A face of β-strands studded with methionines and tyrosines poses a mixed chemical problem: a binder has to cover greasy surface while accommodating the hydroxyls and charges scattered through it. Here that face belongs to a DUF1934 domain-containing protein from Oenococcus, and its partner is a helical minibinder of 63 residues.

Target sequence: MTKEFKTPINIEITSDVDRAGDKENVHQQAQGSLLFNEDHSYTILYDMAGDLVRLEIAPEKTRTVYFGHNGKTVMVYDEMMDQAKSTYMSDYGAMDMLVKTASVDFDQVDGQGMLHIKYELFQNEASLGKFDLTLQFVPTVSTID

Starting binder: NRRPYGQAGRILFAHFLYSILSLLEALYENLVAMGGEAEALAREVYEEIEDTKEVIEEIKRRQ

The two are predicted to dock like this:
């Protein structure tokens, strides 16, 4: 019953950000792919003219790893770790963060579903903000038979 | 193309841009507190903060 698949998807991205009481909500759209892998993990790929983002969703669905910014950025969202080390490679050198993940929720049926990540970022024990990220996706192509 | 995230072929997720902004603001504050020789770098970081805010505002205008 386990089958690998790759499905083109349209993605709606909602970002809720709270930085010391400064609250922002932003909506974005993207096109990409959803992959179901042999090891029962999922991959979400998003590519817009050369900026490839890759999200790896572990089979237990409590862990997601984000790879972006042409490989210069790795964010680890893991419910099972107290804080996970993540890195942004800036023009000013590597900037390390600690990610405290409140939840990672992923579900899909026939290529339609949701990835929802809630987390807080820290640097030197100071909070950099609370983040609530939702990717809602649907298959790009509807079969008409 | 005139749009930094849609027409120039790059789009950053907004939550990541806010994360970058937080990191840069923390760096800026440290450089200002150091003073002296750090002032030139503080000005460079300030300009990048403002550039990042402009990208975020452009994303918000297109909603």
């Amino acid at each position: 019953m386990t089958k690998e698949f790759k499905t083109p998807i349209n993605i709606e991205i909602t970002s809720d950000v709270d930085r010391a009481g400064d609250k922002e909500n932003v909506h974005q759209q993207a096109q990409g792919s959803l992959l179901f892998n042999e090891d029962h993990s999922y991959t979400i790929l998003y590519d817009m003219a050369g900026d490839l983002v890759r999200l790896e969703i572990a089979p237990e669905k409590t862990r997601t790893v984000y790879f972006g910014h042409n490989g210069k950025t790795v964010m680890v969202y893991d419910e099972m770790m107290d804080q996970a080390k993540s890195t942004y490679m800036s023009d000013y050198g590597a900037m390390d963060m600690l990610v405290k993940t409140a939840s990672v929720d992923f579900d899909q049926v026939d290529g339609q579903g949701m990835l929802h990540i809630k987390y807080e970022l820290f640097q030197n024990e100071a909070s950099l903000g609370k983040f609530d990220l939702t990717l809602q996706f649907v298959p790009t192509v509807s079969t008409i038979d | 193309n005139r749009r930094p995230y849609g027409q120039a072929g790059r789009i950053l997720f907004a939550h990541f841009l806010y994360s970058i902004l937080s990191l840069l603001e923390a760096l800026y504050e440290n450089l200002v507190a150091m003073g002296g020789e750090a002032e030139a770098l503080a000005r460079e970081v300030y300009e990048e903060i403002e550039d990042t805010k402009e990208v975020i505002e452009e994303i918000k205008r297109r909603q």

All structures and binding outcomes here are computed, with none measured in the laboratory. Each variant is built on the running best and compared with it.

L12H with F16E leaves the starting design a far stronger predicted binder. In the loop before helix 2, L12 only grazes the target, whereas H12 rests against target M48, A49 and D51 and hydrogen-bonds through its backbone to target Q28. On helix 2, F16 simply leans on target T73, while E16 hydrogen-bonds to both T73 and nearby Y66. Pairing those hydroxyls with a carboxylate plausibly helps, although the two substitutions share the credit. Both are carried forward.

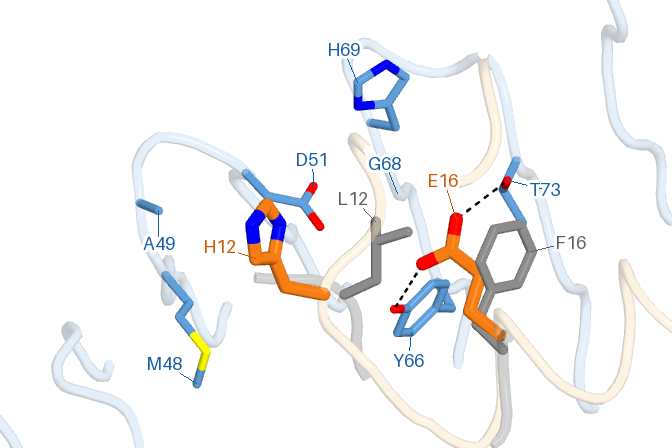
L12H and F16E near target M48, D51, Y66 and T73, with old side chains gray, new ones orange and target residues blue. In every panel, a dashed line is a polar contact in that particular model; the text follows the consensus of the predictions, so the two can differ.

The model's output for R10Q with F13E is improved binding. Q10, on helix 1, settles against target H69, which the arginine hardly reaches. In the loop, E13 keeps the phenylalanine's contacts with target I13, Y46 and M48 and adds hydrogen bonds to target Y46 and Y66, suggesting that these tyrosines welcome a polar partner. This variant becomes the running best.

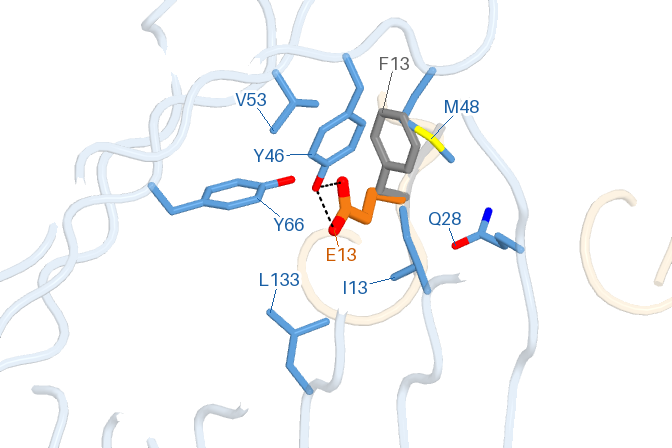
F13E among target I13, Y46, M48 and Y66.

E13W with H15Y is, by prediction, a severe impairment on this target. In the running best, E13 bonds to target Y46 and Y66, and H15 of helix 2 to target S15 and Y119. The variant cannot be placed reliably, so crowding by the larger rings is only a guess.

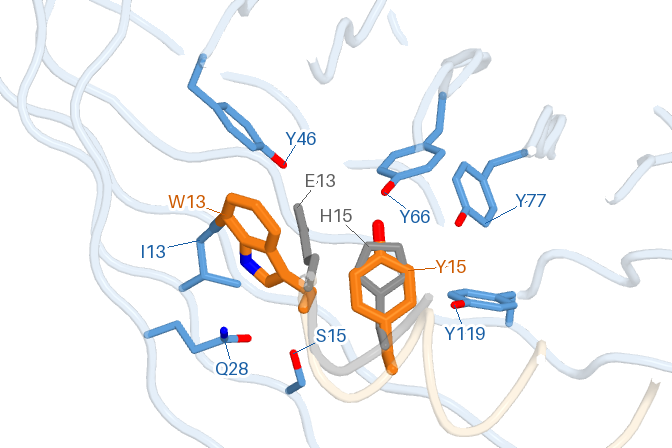
E13W and H15Y with target S15, Y46, Y66 and Y119.

When introduced into this binder, E13S and I20L have little effect on predicted binding. Serine keeps a hydrogen bond to target Y66 but gives up the glutamate's other contacts, while L20 on helix 2 meets target Y88 as isoleucine does. The full reach of E13 appears dispensable, though a tie leaves the running best unchanged.

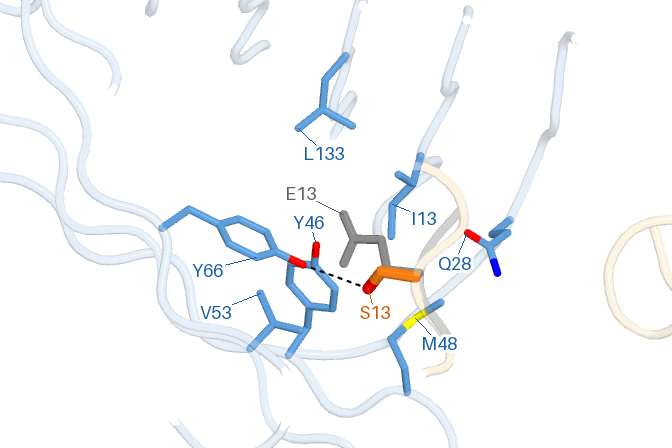
E13S beside target Y46, M48 and Y66.

The way I read the prediction, H15N with E44R is a non-event for binding. Asparagine preserves the histidine's hydrogen bonds to target S15 and Y119, so it may fill the same role. On helix 3, R44 retains a backbone bond to target Y92 and adds some packing there. Binder E13 loses its bonds to both tyrosines without evident net cost.

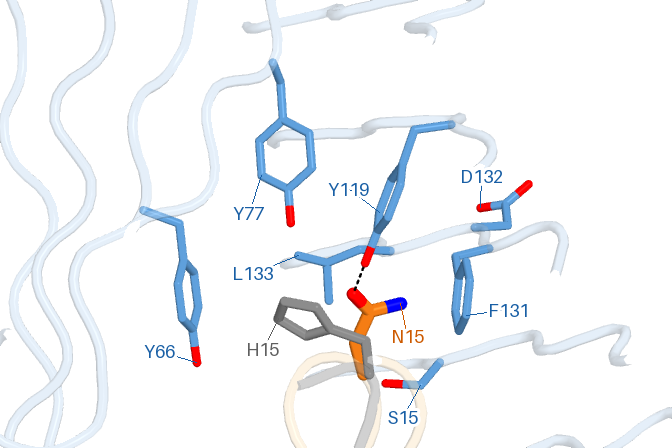
H15N among target S15, Y119, F131 and L133.

I20L with L24A leaves a weaker binder in the model. Position 20 still meets target Y88, but shortening L24 on helix 2 removes its light touch on target Y92 and M95. Since I20L also appears in a neutral variant, suspicion falls on L24A: even a glancing leucine may help fill an interface.

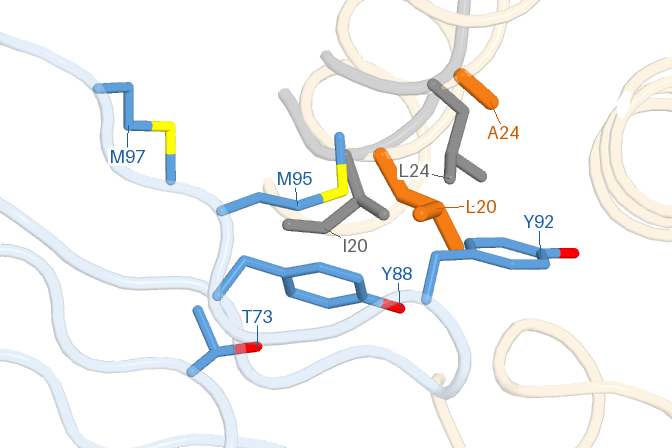
I20L and L24A near target Y88, Y92 and M95.

For A8I with Y18W, the model returns essentially unaltered binding. Y18 on helix 2 lies over target V17, R19 and E24; tryptophan leaves R19 and spreads onto target S15, N25, V26 and F131. Meanwhile, position 8 on helix 1 loses its backbone bond to target Y88. The changes may offset each other, or neither may matter much.

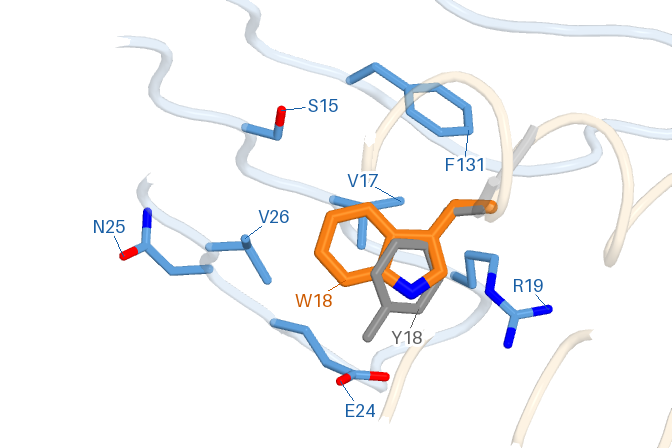
Y18W over target V17, E24, V26 and F131.

E13G with Y18F is a probable wash in computed binding. Phenylalanine keeps the contacts with target V17, R19 and E24, suggesting that the ring matters more than the hydroxyl. Glycine surrenders the bonds to target Y46 and Y66, perhaps compensated by a new one between binder H12 and target D51.

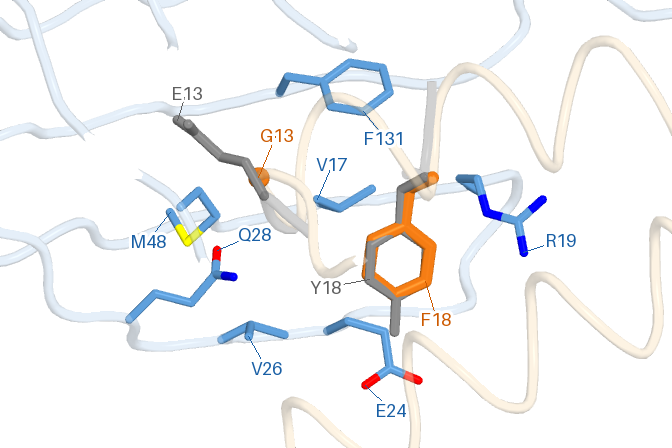
Y18F and E13G with target V17, R19, E24 and M48.

Introduced together, Q7R and G9A make no appreciable difference to modelled binding. Q7 on helix 1 hydrogen-bonds to the backbone of target M89 and D91. Arginine instead forms a salt bridge with D91 and a backbone bond to target H69, apparently a fair exchange. Position 9 makes no lasting contact either way.

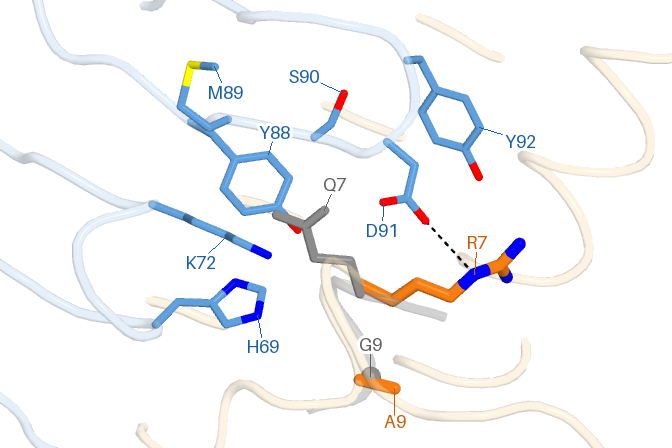
Q7R and G9A near target H69, M89 and D91.

I see L41F with E44F as neutral for predicted binding. Both helix 3 phenylalanines lie against target Y92, replacing the leucine's packing and the glutamate's backbone bond, while binder L27 loses touch with that tyrosine. The added rings seem merely to redistribute contact around an already covered residue.

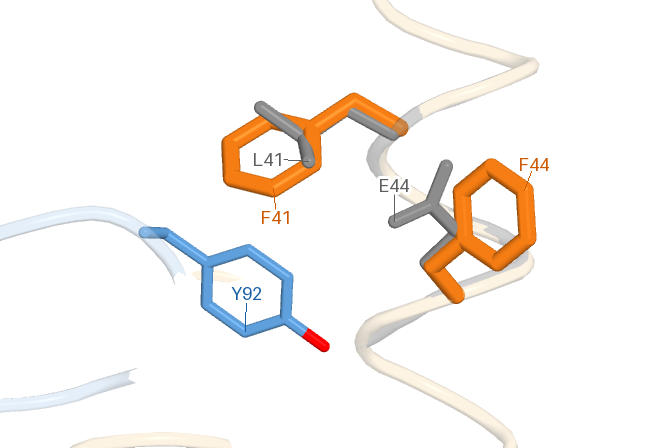
L41F and E44F around target Y92.

Q7R with A14P leaves the design a weaker predicted binder. R7 again loses the glutamine's bonds, this time without gaining a salt bridge. On helix 2, A14 makes a backbone hydrogen bond to target Q28; proline still touches Q28 but loses the bond. Its lack of an amide hydrogen is a plausible cause, though this pair does not isolate it.

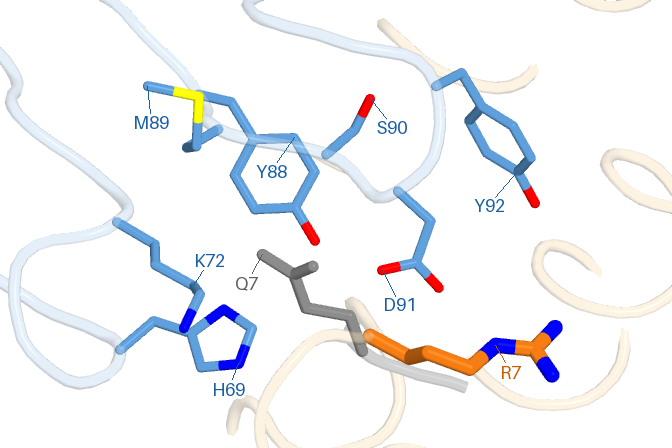
Q7R beside target H69, M89, S90 and D91.

The model's verdict on H12L with Q63K is greatly impaired binding. Leucine keeps the backbone bond to target Q28 but shifts from target M48 and A49 to D51 and H69. At the binder's C-terminus, lysine touches target H27 without the glutamine's hydrogen bond to its backbone. Together with the first variant, this suggests that H12 matters, although Q63K may contribute.

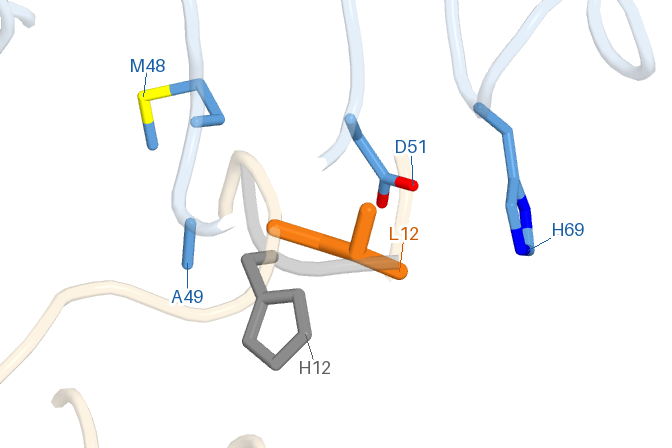
H12L near target M48, A49, D51 and H69.

Q7R with H12I is a probable impairment, according to the model. R7 now has no stable hold on the target, and isoleucine, like leucine, abandons target M48 and A49 for H69. Because Q7R is tolerated alongside G9A, the likelier problem is that an aliphatic side chain cannot replace the flat, polar ring of H12.

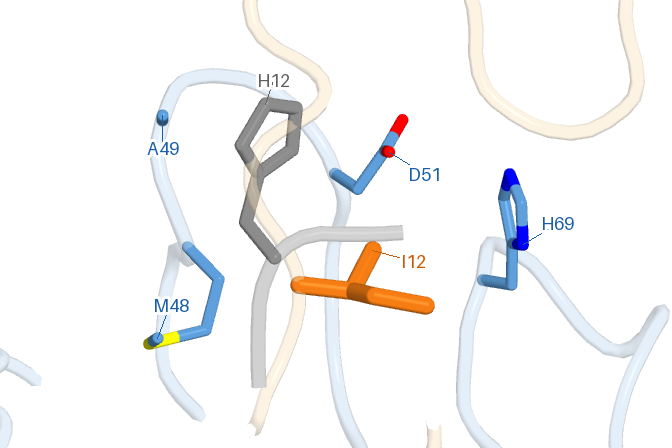
H12I near target M48, A49, D51 and H69.

When introduced into this binder, I20Y and A26I improve predicted binding. Both sit on helix 2. Tyrosine keeps the contact with target Y88 and offers it a broader, aromatic surface. Where A26 only brushes target Q123, isoleucine nestles against both Q123 and L128, and binder L23 also gains Q123. Fuller packing may explain the gain, and both substitutions join the running best.

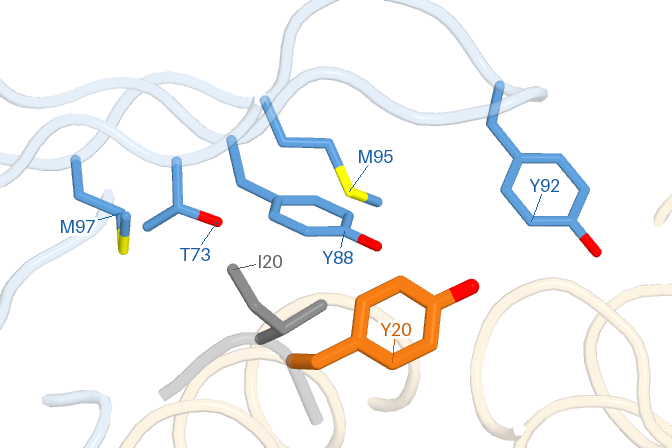
I20Y with target Y88, Y92, M95 and M97.

As I read the model, I11Q with A14Y is a large loss for binding. In the loop, Q11 keeps target H69 but loses the isoleucine's contact with target Y88. Y14 retains the backbone bond to target Q28 and extends onto target S15, V17 and E24, while binder Y18 loses E24. Lost hydrophobic packing at 11 or crowding at 14 could be responsible.

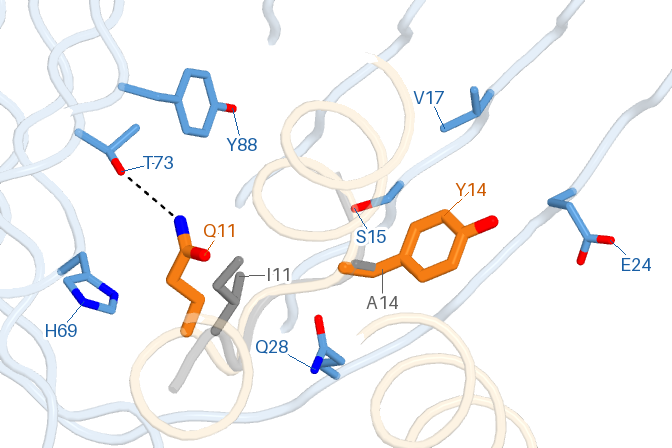
A14Y and I11Q with target V17, E24, Q28, H69 and Y88.

Q7F with E13D leaves a binder expected to be weaker. Phenylalanine touches more of the target but forfeits the glutamine's bond to the backbone of target D91. Aspartate, a methylene shorter than glutamate, holds target Y46 but loses Y66 and M48. Since variants with serine or glycine at 13 hold their ground, lost reach alone is unconvincing; a poorly placed charge or the change at 7 may be the cost.

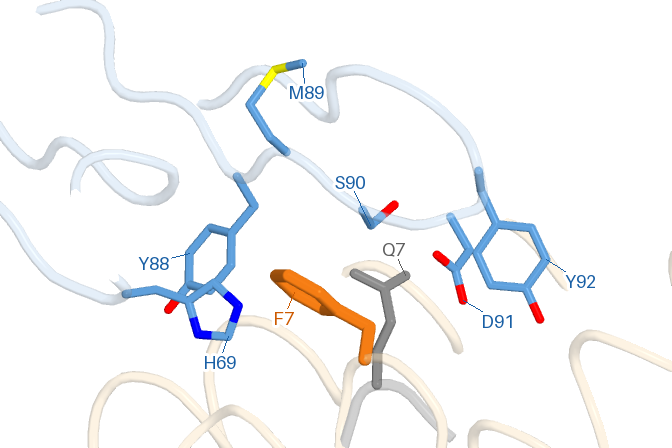
Q7F beside target H69, Y88, M89, S90 and D91.

Model output for S22N with L41R shows impaired binding. On helix 2, N22 keeps the serine's bonds to target R19 and the backbone of target L128, and R41 meets target Y92 as leucine does. These contacts do not explain the result, though binder L23 does lose its packing against target Q123 and L128.

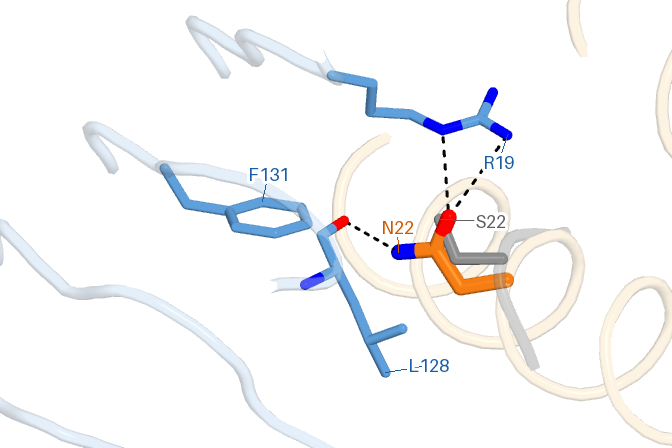
S22N with target R19, L128 and F131.

The best design overall carries R10Q, L12H, F13E, F16E, I20Y and A26I. It is predicted to bind far better than the start, with a confidently modelled interface.

Final binder: NRRPYGQAGQIHEAHELYSYLSLLEILYENLVAMGGEAEALAREVYEEIEDTKEVIEEIKRRQ

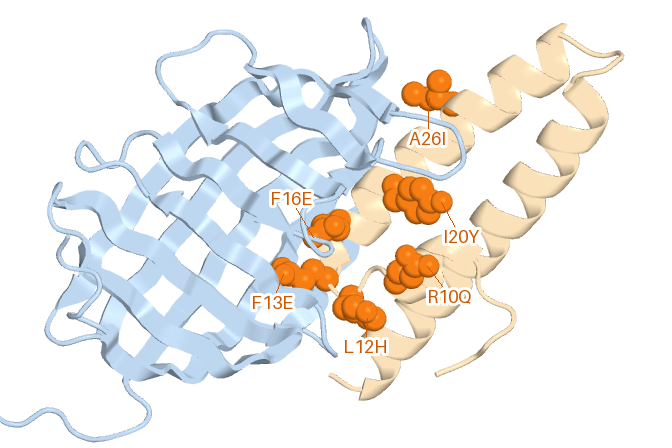
The whole final complex, with the target pale blue, the binder pale orange and side chains that differ from the start as orange spheres.

The predictions favor an interface carried by helix 2 and the loop before it. They prefer histidine at binder position 12, against target M48 and A49, accompanied by glutamate at 16 to bond with target Y66 and T73. Glutamate also suits position 13, although serine and glycine are tolerated in the pairs tried. Position 14 seems best kept small, with its backbone available to target Q28; 15 accepts histidine or asparagine, and 18 accepts tyrosine, phenylalanine or tryptophan.

Around this polar center, the favored design places I11 and Y20 on target Y88, L23 and I26 on target Q123 and L128, and L24 and L41 on target Y92, with S22 and E25 engaging target R19. Because substitutions come in pairs, the warnings are inferences: the predictions argue against aliphatic residues at 12, proline or a bulky ring at 14, large aromatics at 13 and 15 together, and shrinking or adding polarity to the hydrophobic side chains that cover target Y88 and Y92.